Student: The target is a bacterial CheW-like domain-containing protein. Where does the minibinder sit on it?

Target sequence: MAVHEPEARQSYLVFACGSSWYAVPADSAAEVVTFPELTRVPGAPAHLLGVFAHRGEVIPVVDMGLLVGGASQSSRRAVLVRLPRGTLALTATTVAGVSPVTGALEPLGSAGVQVHLRGPAKSGPRDVAVIDPEGLFDHLSQGA

Starting binder sequence: SVEVVEADTKEEAEKKAKELAQKYGDRYKPSPDLYELLGLRFSIFTFKNKNGKEVKYAIVEFKDKNGKKRYQFVLLIEN

Folding the sequences together gives this model.
């Protein structure tokens, strides 16, 4: 099938959580951090590991493995995604860096978080799911 | 430092937030957008801190480990 070419070339920060690879637009990826011991938030969804203070902001840490319905992956590293309504941290077991991504950017599923993951896409030889950061934020804010 | 402060009633949580904001002034940083991002149901309250600055904070109802309804808010106290 035809590969959808982006209108303009856009760079992505490419990272893994376990065996799954993700790409987030580099414009939204503020930094990669090693987060400290987290403060738990009672009553929060399981994919929220906790919160920490960073540069005067309280940042929630979201376990990417649990978010996508898989197993939790042990990591103290996260990609910070900066959005107008706040910054969130997505756990990462490996960070590959910034690169172009090619492929179809269609929702990978019809419901839940999969609506906000796009593909099939590649970063070099890797299959990646491209994160729609605004959509992911909306998904999280709806109690998912 | 980041803390989660709990209370038995919404009114108690509001009182605690006001007391902390009076104690710490501009070092107290409410995090009203955090609960929206976490998908938790919350109420927004507005008050003035000890320096006259208007601050907003979110108070969330949750069930504790015993199933009892309680209330919480998250705060950042800056050094």
């Amino acid at each position: 099938m035809a590969v959808h070419e982006p209108e303009a070339r856009q760079s992505y920060l490419v990272f893994a959580c376990g065996s799954s690879w993700y790409a987030v637009p580099a414009d939204s990826a503020a930094e990669v951090v090693t987060f400290p011991e987290l403060t738990r938030v009672p009553g929060a969804p399981a994919h929220l590991l906790g919160v920490f203070a960073h540069r005067g902001e309280v940042i929630p840490v979201v376990d990417m493995g649990l978010l996508v319905g898989g197993a939790s992956q042990s990591s103290r590293r996260a990609v910070l995604v900066r959005l107008p309504r706040g910054t969130l941290a997505l756990t990462a077991t490996t960070v590959a860096g910034v690169s172009p991504v090619t492929g179809a950017l269609e929702p990978l599923g019809s419901a839940g978080v999969q609506v906000h993951l796009r593909g099939p896409a590649k970063s070099g030889p890797r299959d990646v799911a491209v994160i729609d950061p605004e959509g992911l934020f909306d998904h999280l804010s709806q109690g998912a | 430092s980041v803390e989660v402060v709990e209370a038995d009633t919404k009114e108690e949580a509001e009182k605690k937030a006001k007391e902390l904001a009076q104690k710490y002034g501009d070092r107290y940083k409410p995090s009203p957008d955090l609960y929206e991002l976490l998908g938790l149901r919350f109420s927004i309250f507005t008050f003035k801190n000890k320096n006259g600055k208007e601050v907003k904070y979110a108070i969330v109802e949750f069930k504790d480990k015993n199933g009892k309804k309680r209330y919480q808010f998250v705060l950042l106290i800056e050094n």

Tutor: It covers a largely nonpolar site: the target's loop around Pro42, strand residues including Val51, Val58 and Pro60, and a helix bearing Phe137. All structures and binding changes here come from a computational model assessing predicted interfaces, with nothing measured.

Student: Should p.Ser31Leu with p.Leu37Gly go into affinity maturation?

Tutor: No, predicted binding falls sharply. Binder loop residue Ser31 originally touches target Val58, while helical Leu37 rests against target Pro60, Leu88 and Phe137. This candidate cannot be placed reliably. Glycine removes a nonpolar side chain and may loosen the helix, but either swap could be responsible.

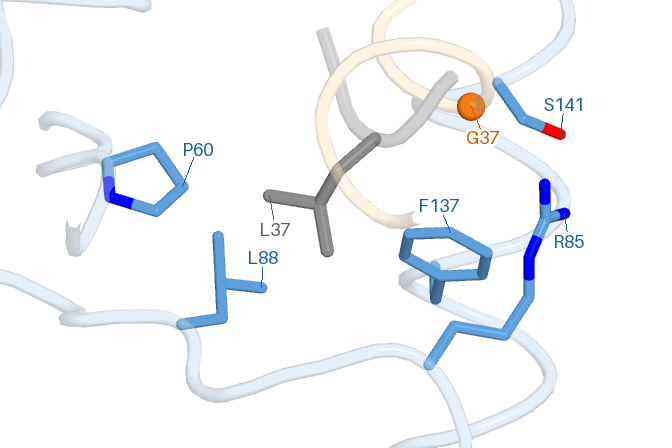
Binder p.Leu37Gly near target Pro60, Leu88 and Phe137, with the old side chain gray, the new orange and target residues blue. Dashes in these pictures mark polar contacts in a single prediction; the description keeps to bonds found in a majority of the models.

Student: Do p.Leu34Val, p.Gly39Ala and p.Phe62Leu together favour binding?

Tutor: They strongly disfavour it in the model. Beforehand, the binder's helical Leu34 meets target Val51, Val58 and Pro60, its loop Gly39 grazes target Leu140, and its strand Phe62 meets target Pro42. No dependable arrangement emerges afterwards. Shrinking two nonpolar side chains may leave gaps.

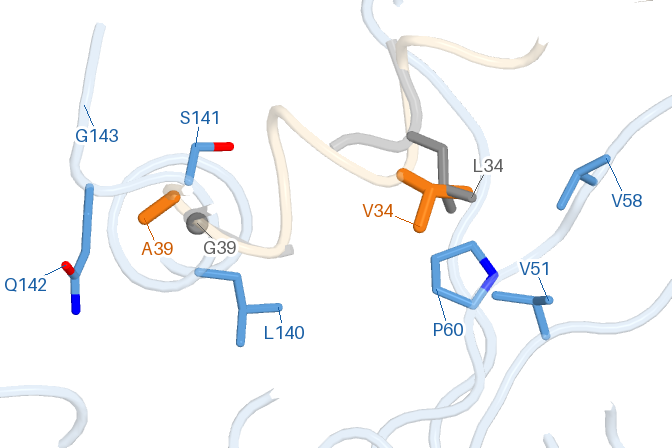
Binder p.Leu34Val and p.Gly39Ala with target Val51, Val58, Pro60 and Leu140.

Student: Is combining p.Val2Ala, p.Leu34Ile, p.Leu37Phe and p.Leu76Phe favourable?

Tutor: No, it is predicted to be highly unfavourable. Besides altering two helix leucines, it changes binder strand residues Val2, against target Phe52, and Leu76, along target Gly56 to Val58. All stay nonpolar, yet the docking becomes uncertain, suggesting that shape matters too.

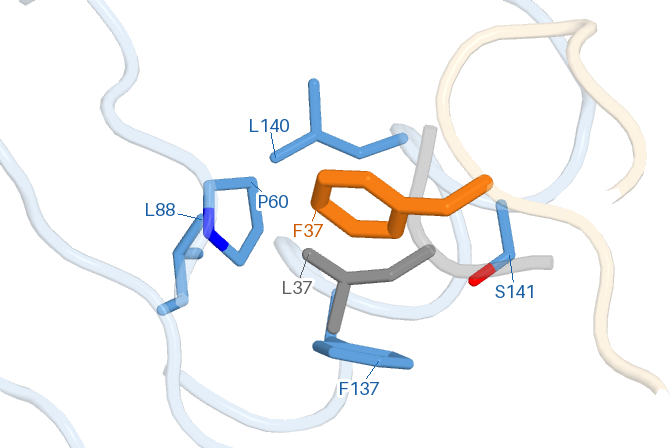
Binder p.Leu37Phe with target Pro60, Leu88 and Phe137.

Student: Would p.Glu36Asn improve the working design?

Tutor: No, it is a lateral move in the predictions, so the starting sequence stays. On the binder's helix, Glu36 only brushes target Arg85 and Ser141, and asparagine brushes just Ser141. Such a peripheral charge apparently contributes little.

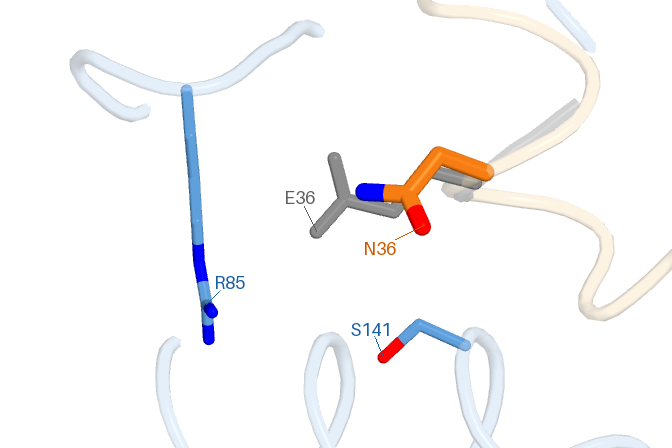
Binder p.Glu36Asn with target Arg85 and Ser141.

Student: After p.Leu37Met and p.Leu40Phe, does the binder attach better?

Tutor: Yes, it is predicted to, and this becomes the working design. Binder Met37 keeps leucine's partners and adds a backbone-to-backbone hydrogen bond with target Ser141. In the binder's loop, Phe40 settles against target Val41, Gly43 and Ala44, which leucine scarcely reaches. Methionine's flexibility and the broader ring could each help.

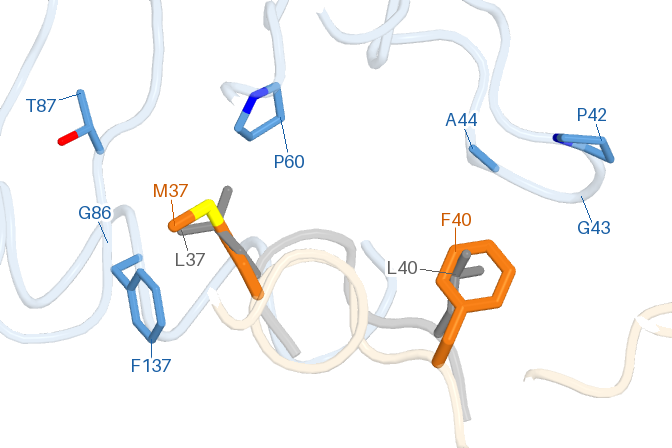
Binder p.Leu37Met and p.Leu40Phe with target Gly43, Ala44, Pro60 and Phe137.

Student: Should p.Lys18Glu, p.Asp33Asn, p.Tyr57Thr and p.Phe62Tyr go into maturation?

Tutor: Yes, they boost predicted binding, and all carry forward. Binder Tyr62 still lies against target Pro42, helical Asn33 skims target Gly86 as well as Arg85, and Phe40 gains target Ala144. Binder positions 18 and 57 make no lasting contact. These small shifts single out no swap.

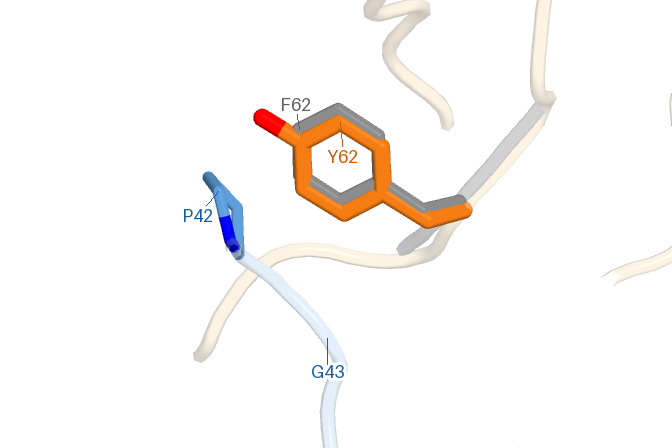
Binder p.Phe62Tyr with target Pro42 and Gly43.

Student: Does p.Gln72Met favour or disfavour binding?

Tutor: It disfavours binding in the model. Gln72, on a binder strand, both touches target Pro42 and hydrogen-bonds to its backbone. Methionine touches target Val41 and Pro42 but loses that bond, and the extra nonpolar contact seems insufficient compensation.

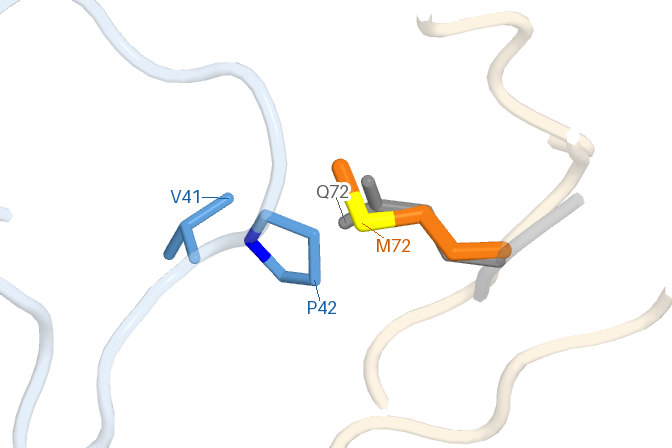
Binder p.Gln72Met with target Val41 and Pro42.

Student: Is p.Tyr35Phe with p.Phe42Tyr a favourable change?

Tutor: No, the prediction is unfavourable. Binder helix position 35 grazes target Val41 with either ring, and binder loop position 42 has no stable partner. Elsewhere, binder Leu34 and Leu76 lose target Val58, but the swapped residues' own contacts don't explain the decline.

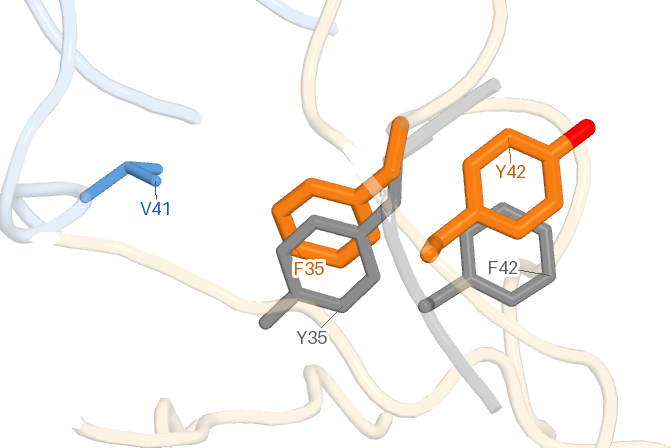
Binder p.Tyr35Phe and p.Phe42Tyr with target Val41.

Student: Would adopting p.Val4His improve our hit?

Tutor: No, it is a large predicted setback. On the binder's first strand, histidine touches target Thr39 and Pro42 as valine does. However, binder Val2 loses its backbone hydrogen bond to target Thr39, and binder Glu6 leaves target Pro42. The larger, more polar ring may displace the strand.

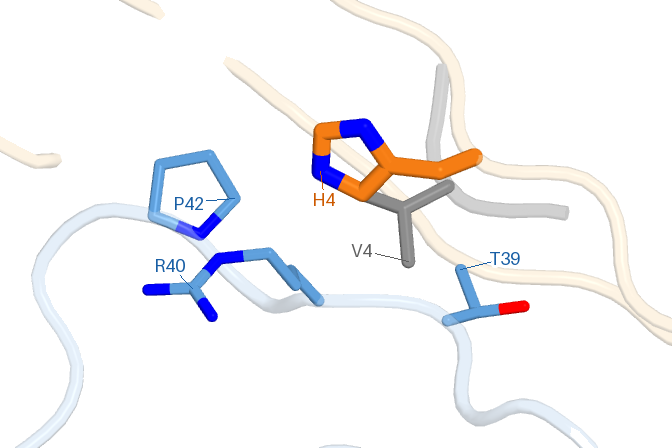
Binder p.Val4His with target Thr39, Arg40 and Pro42.

Student: With p.Phe42Tyr and p.Gln72Met together, does the binder attach better?

Tutor: No, it is expected to attach less well. Binder Tyr42 finds no steady partner, and Met72 again gives up the hydrogen bond to target Pro42. That agrees with the candidate carrying p.Gln72Met alone.

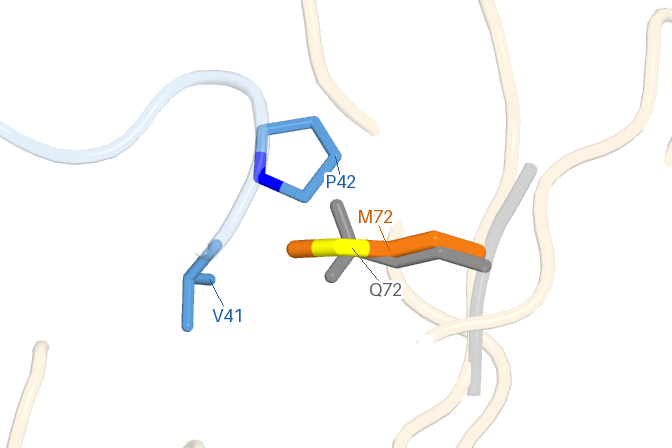
Binder p.Gln72Met beside target Val41 and Pro42.

Student: Does p.Glu78Leu belong in the maturation round?

Tutor: Yes, it raises predicted binding and joins the working design. Binder loop residue Glu78 grazes target Gly56, whereas leucine has no persistent contact. Binder Met37 gains target Leu88 and Leu76 gains target Ala53, while binder Val74 loses target Val58. The benefit may be indirect.

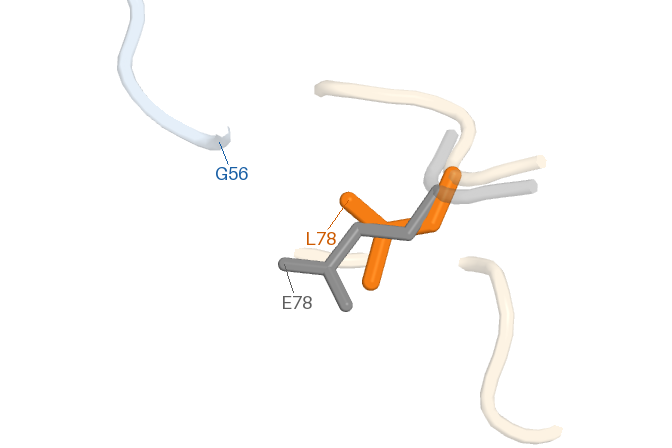
Binder p.Glu78Leu with target Gly56.

Student: Does p.Leu38Ile favour or disfavour binding?

Tutor: Neither, by prediction, so Leu38 stays. In the binder's helix, isoleucine keeps target Leu48 and adds Pro60. Binder Glu36 gains a salt bridge with target Arg85, while binder Gln72 loses packing against target Pro42. These changes may offset one another.

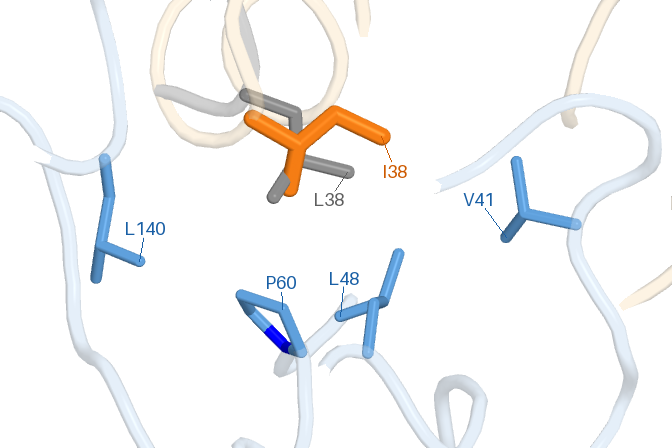
Binder p.Leu38Ile with target Leu48 and Pro60.

Student: Is p.Val4Ile plus p.Phe40Met favourable?

Tutor: It is neutral in the model and is not kept. Binder Ile4 adds target Val41 to valine's contacts, while Met40 retains target Gly43 and Ala44 but loses Ala144. Both nonpolar replacements may be tolerated, or their effects may cancel.

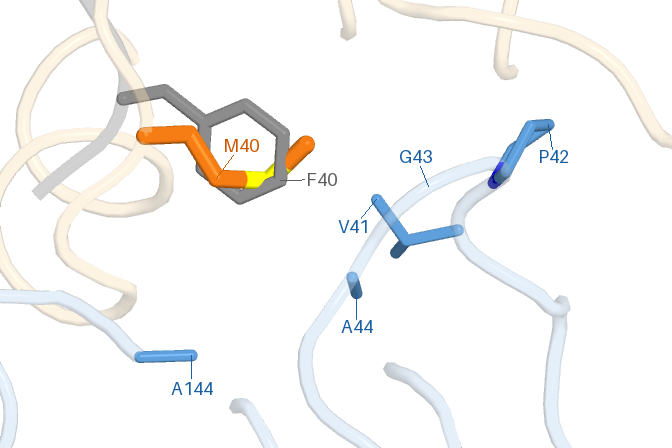
Binder p.Phe40Met with target Gly43, Ala44 and Ala144.

Student: Would p.Ser1Thr, p.Val2Thr, p.Glu36Asp and p.Gln72Tyr improve the working design?

Tutor: No, the computed setback is large. Binder Thr2 hydrogen-bonds to target Thr39 but loses target Val51, and Tyr72 forfeits the bond to target Pro42. Binder Asn33 also loses its bond to the backbone of target Arg85. Binder positions 1 and 36 remain marginal. The lost bonds plausibly matter, though no swap is isolated.

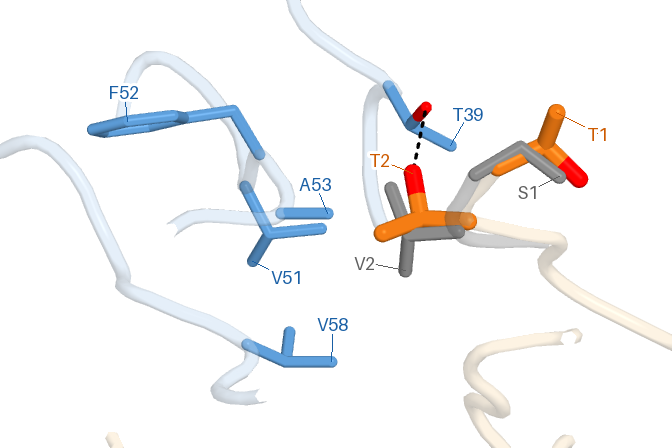
Binder p.Val2Thr and p.Ser1Thr with target Thr39, Val51, Phe52 and Ala53.

Student: After p.Lys15Arg, p.Pro32Thr and p.Leu76Val, is attachment better?

Tutor: Yes, modelled attachment improves, and all three are kept. Binder Val76 retains target Ala53 and Gly56 but releases Glu57 and Val58, and binder Val74 regains that Val58. Binder helix positions 15 and 32 have no steady contact. Valine suits strands, and replacing proline may relax the backbone, but the contacts leave the cause open.

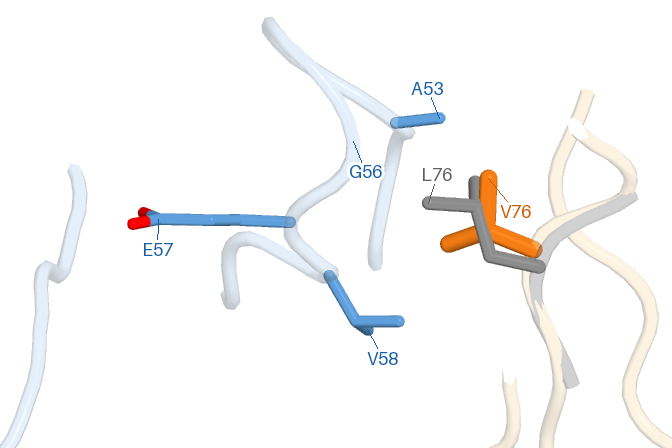
Binder p.Leu76Val with target Ala53, Gly56, Glu57 and Val58.

Student: Should p.Val4Tyr, p.Met37Asp and p.Val76Tyr go into maturation?

Tutor: No, they severely undermine predicted binding, leaving no trustworthy placement. Aspartate puts a charge where binder Met37 meets nonpolar target Pro60 and Phe137, which is probably costly. The tyrosines may also crowd target Pro42 and Ala53, where the valines fit.

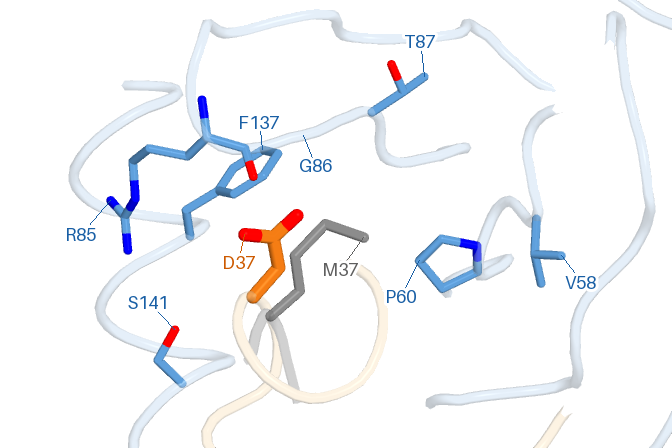
Binder p.Met37Asp with target Pro60, Gly86, Phe137 and Ser141.

Student: Do p.Leu34Pro and p.Tyr62Gln favour binding?

Tutor: They are predicted to disfavour it. Binder Pro34 keeps target Val51 and Val58 but loses Pro60, and Gln62 merely skims target Pro42. Binder Asn33 trades its bond to target Arg85 for bonds to the backbones of target Val58 and Thr87. Reduced packing, or proline straining the helix, may outweigh those.

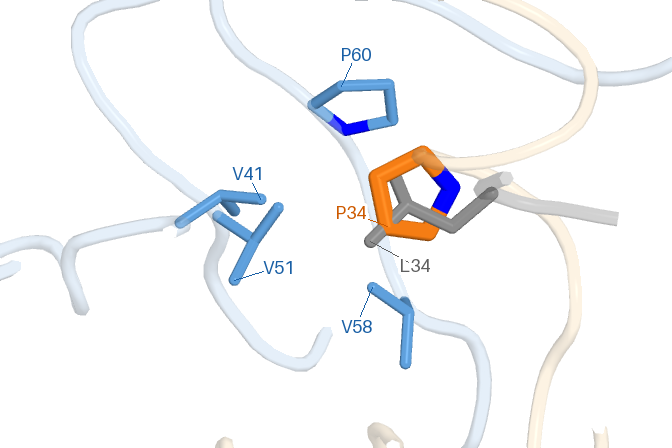
Binder p.Leu34Pro with target Val51, Val58 and Pro60.

Student: Which design is best overall?

Tutor: The working design carrying p.Lys15Arg, p.Lys18Glu, p.Pro32Thr, p.Asp33Asn, p.Leu37Met, p.Leu40Phe, p.Tyr57Thr, p.Phe62Tyr, p.Leu76Val and p.Glu78Leu. Its predicted binding is far better than the start's, and its interface is modelled with confidence.

Final sequence: SVEVVEADTKEEAERKAEELAQKYGDRYKPSTNLYEMLGFRFSIFTFKNKNGKEVKTAIVEYKDKNGKKRYQFVLVILN

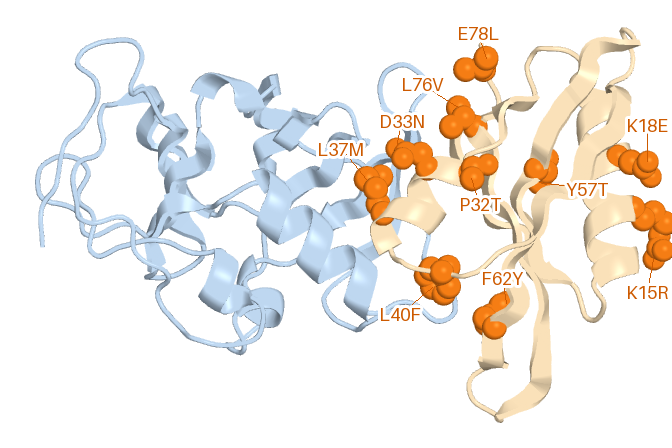
The final complex, with the target pale blue, the binder pale orange and side chains differing from the start as orange spheres.

Student: What does this target want from a binder?

Tutor: The predictions favour fitted nonpolar side chains over the target's strands: binder Val2, Leu34 and Val74 around target Val58, and compact Val76 by target Ala53. They favour flexible Met37 against target Pro60 and Phe137 together with Phe40 on the target's loop, and accept leucine or isoleucine at binder position 38. Around target Pro42, they prefer a small branched residue at binder position 4, an aromatic ring at 62, and Gln72 bonding to the target's backbone.

The clearest things to avoid are histidine at binder position 4 and methionine at 72, each unfavourable alone. Glycine, phenylalanine or aspartate at 37, and replacements for Leu34, also accompany poorer predicted binding, though only in combined swaps.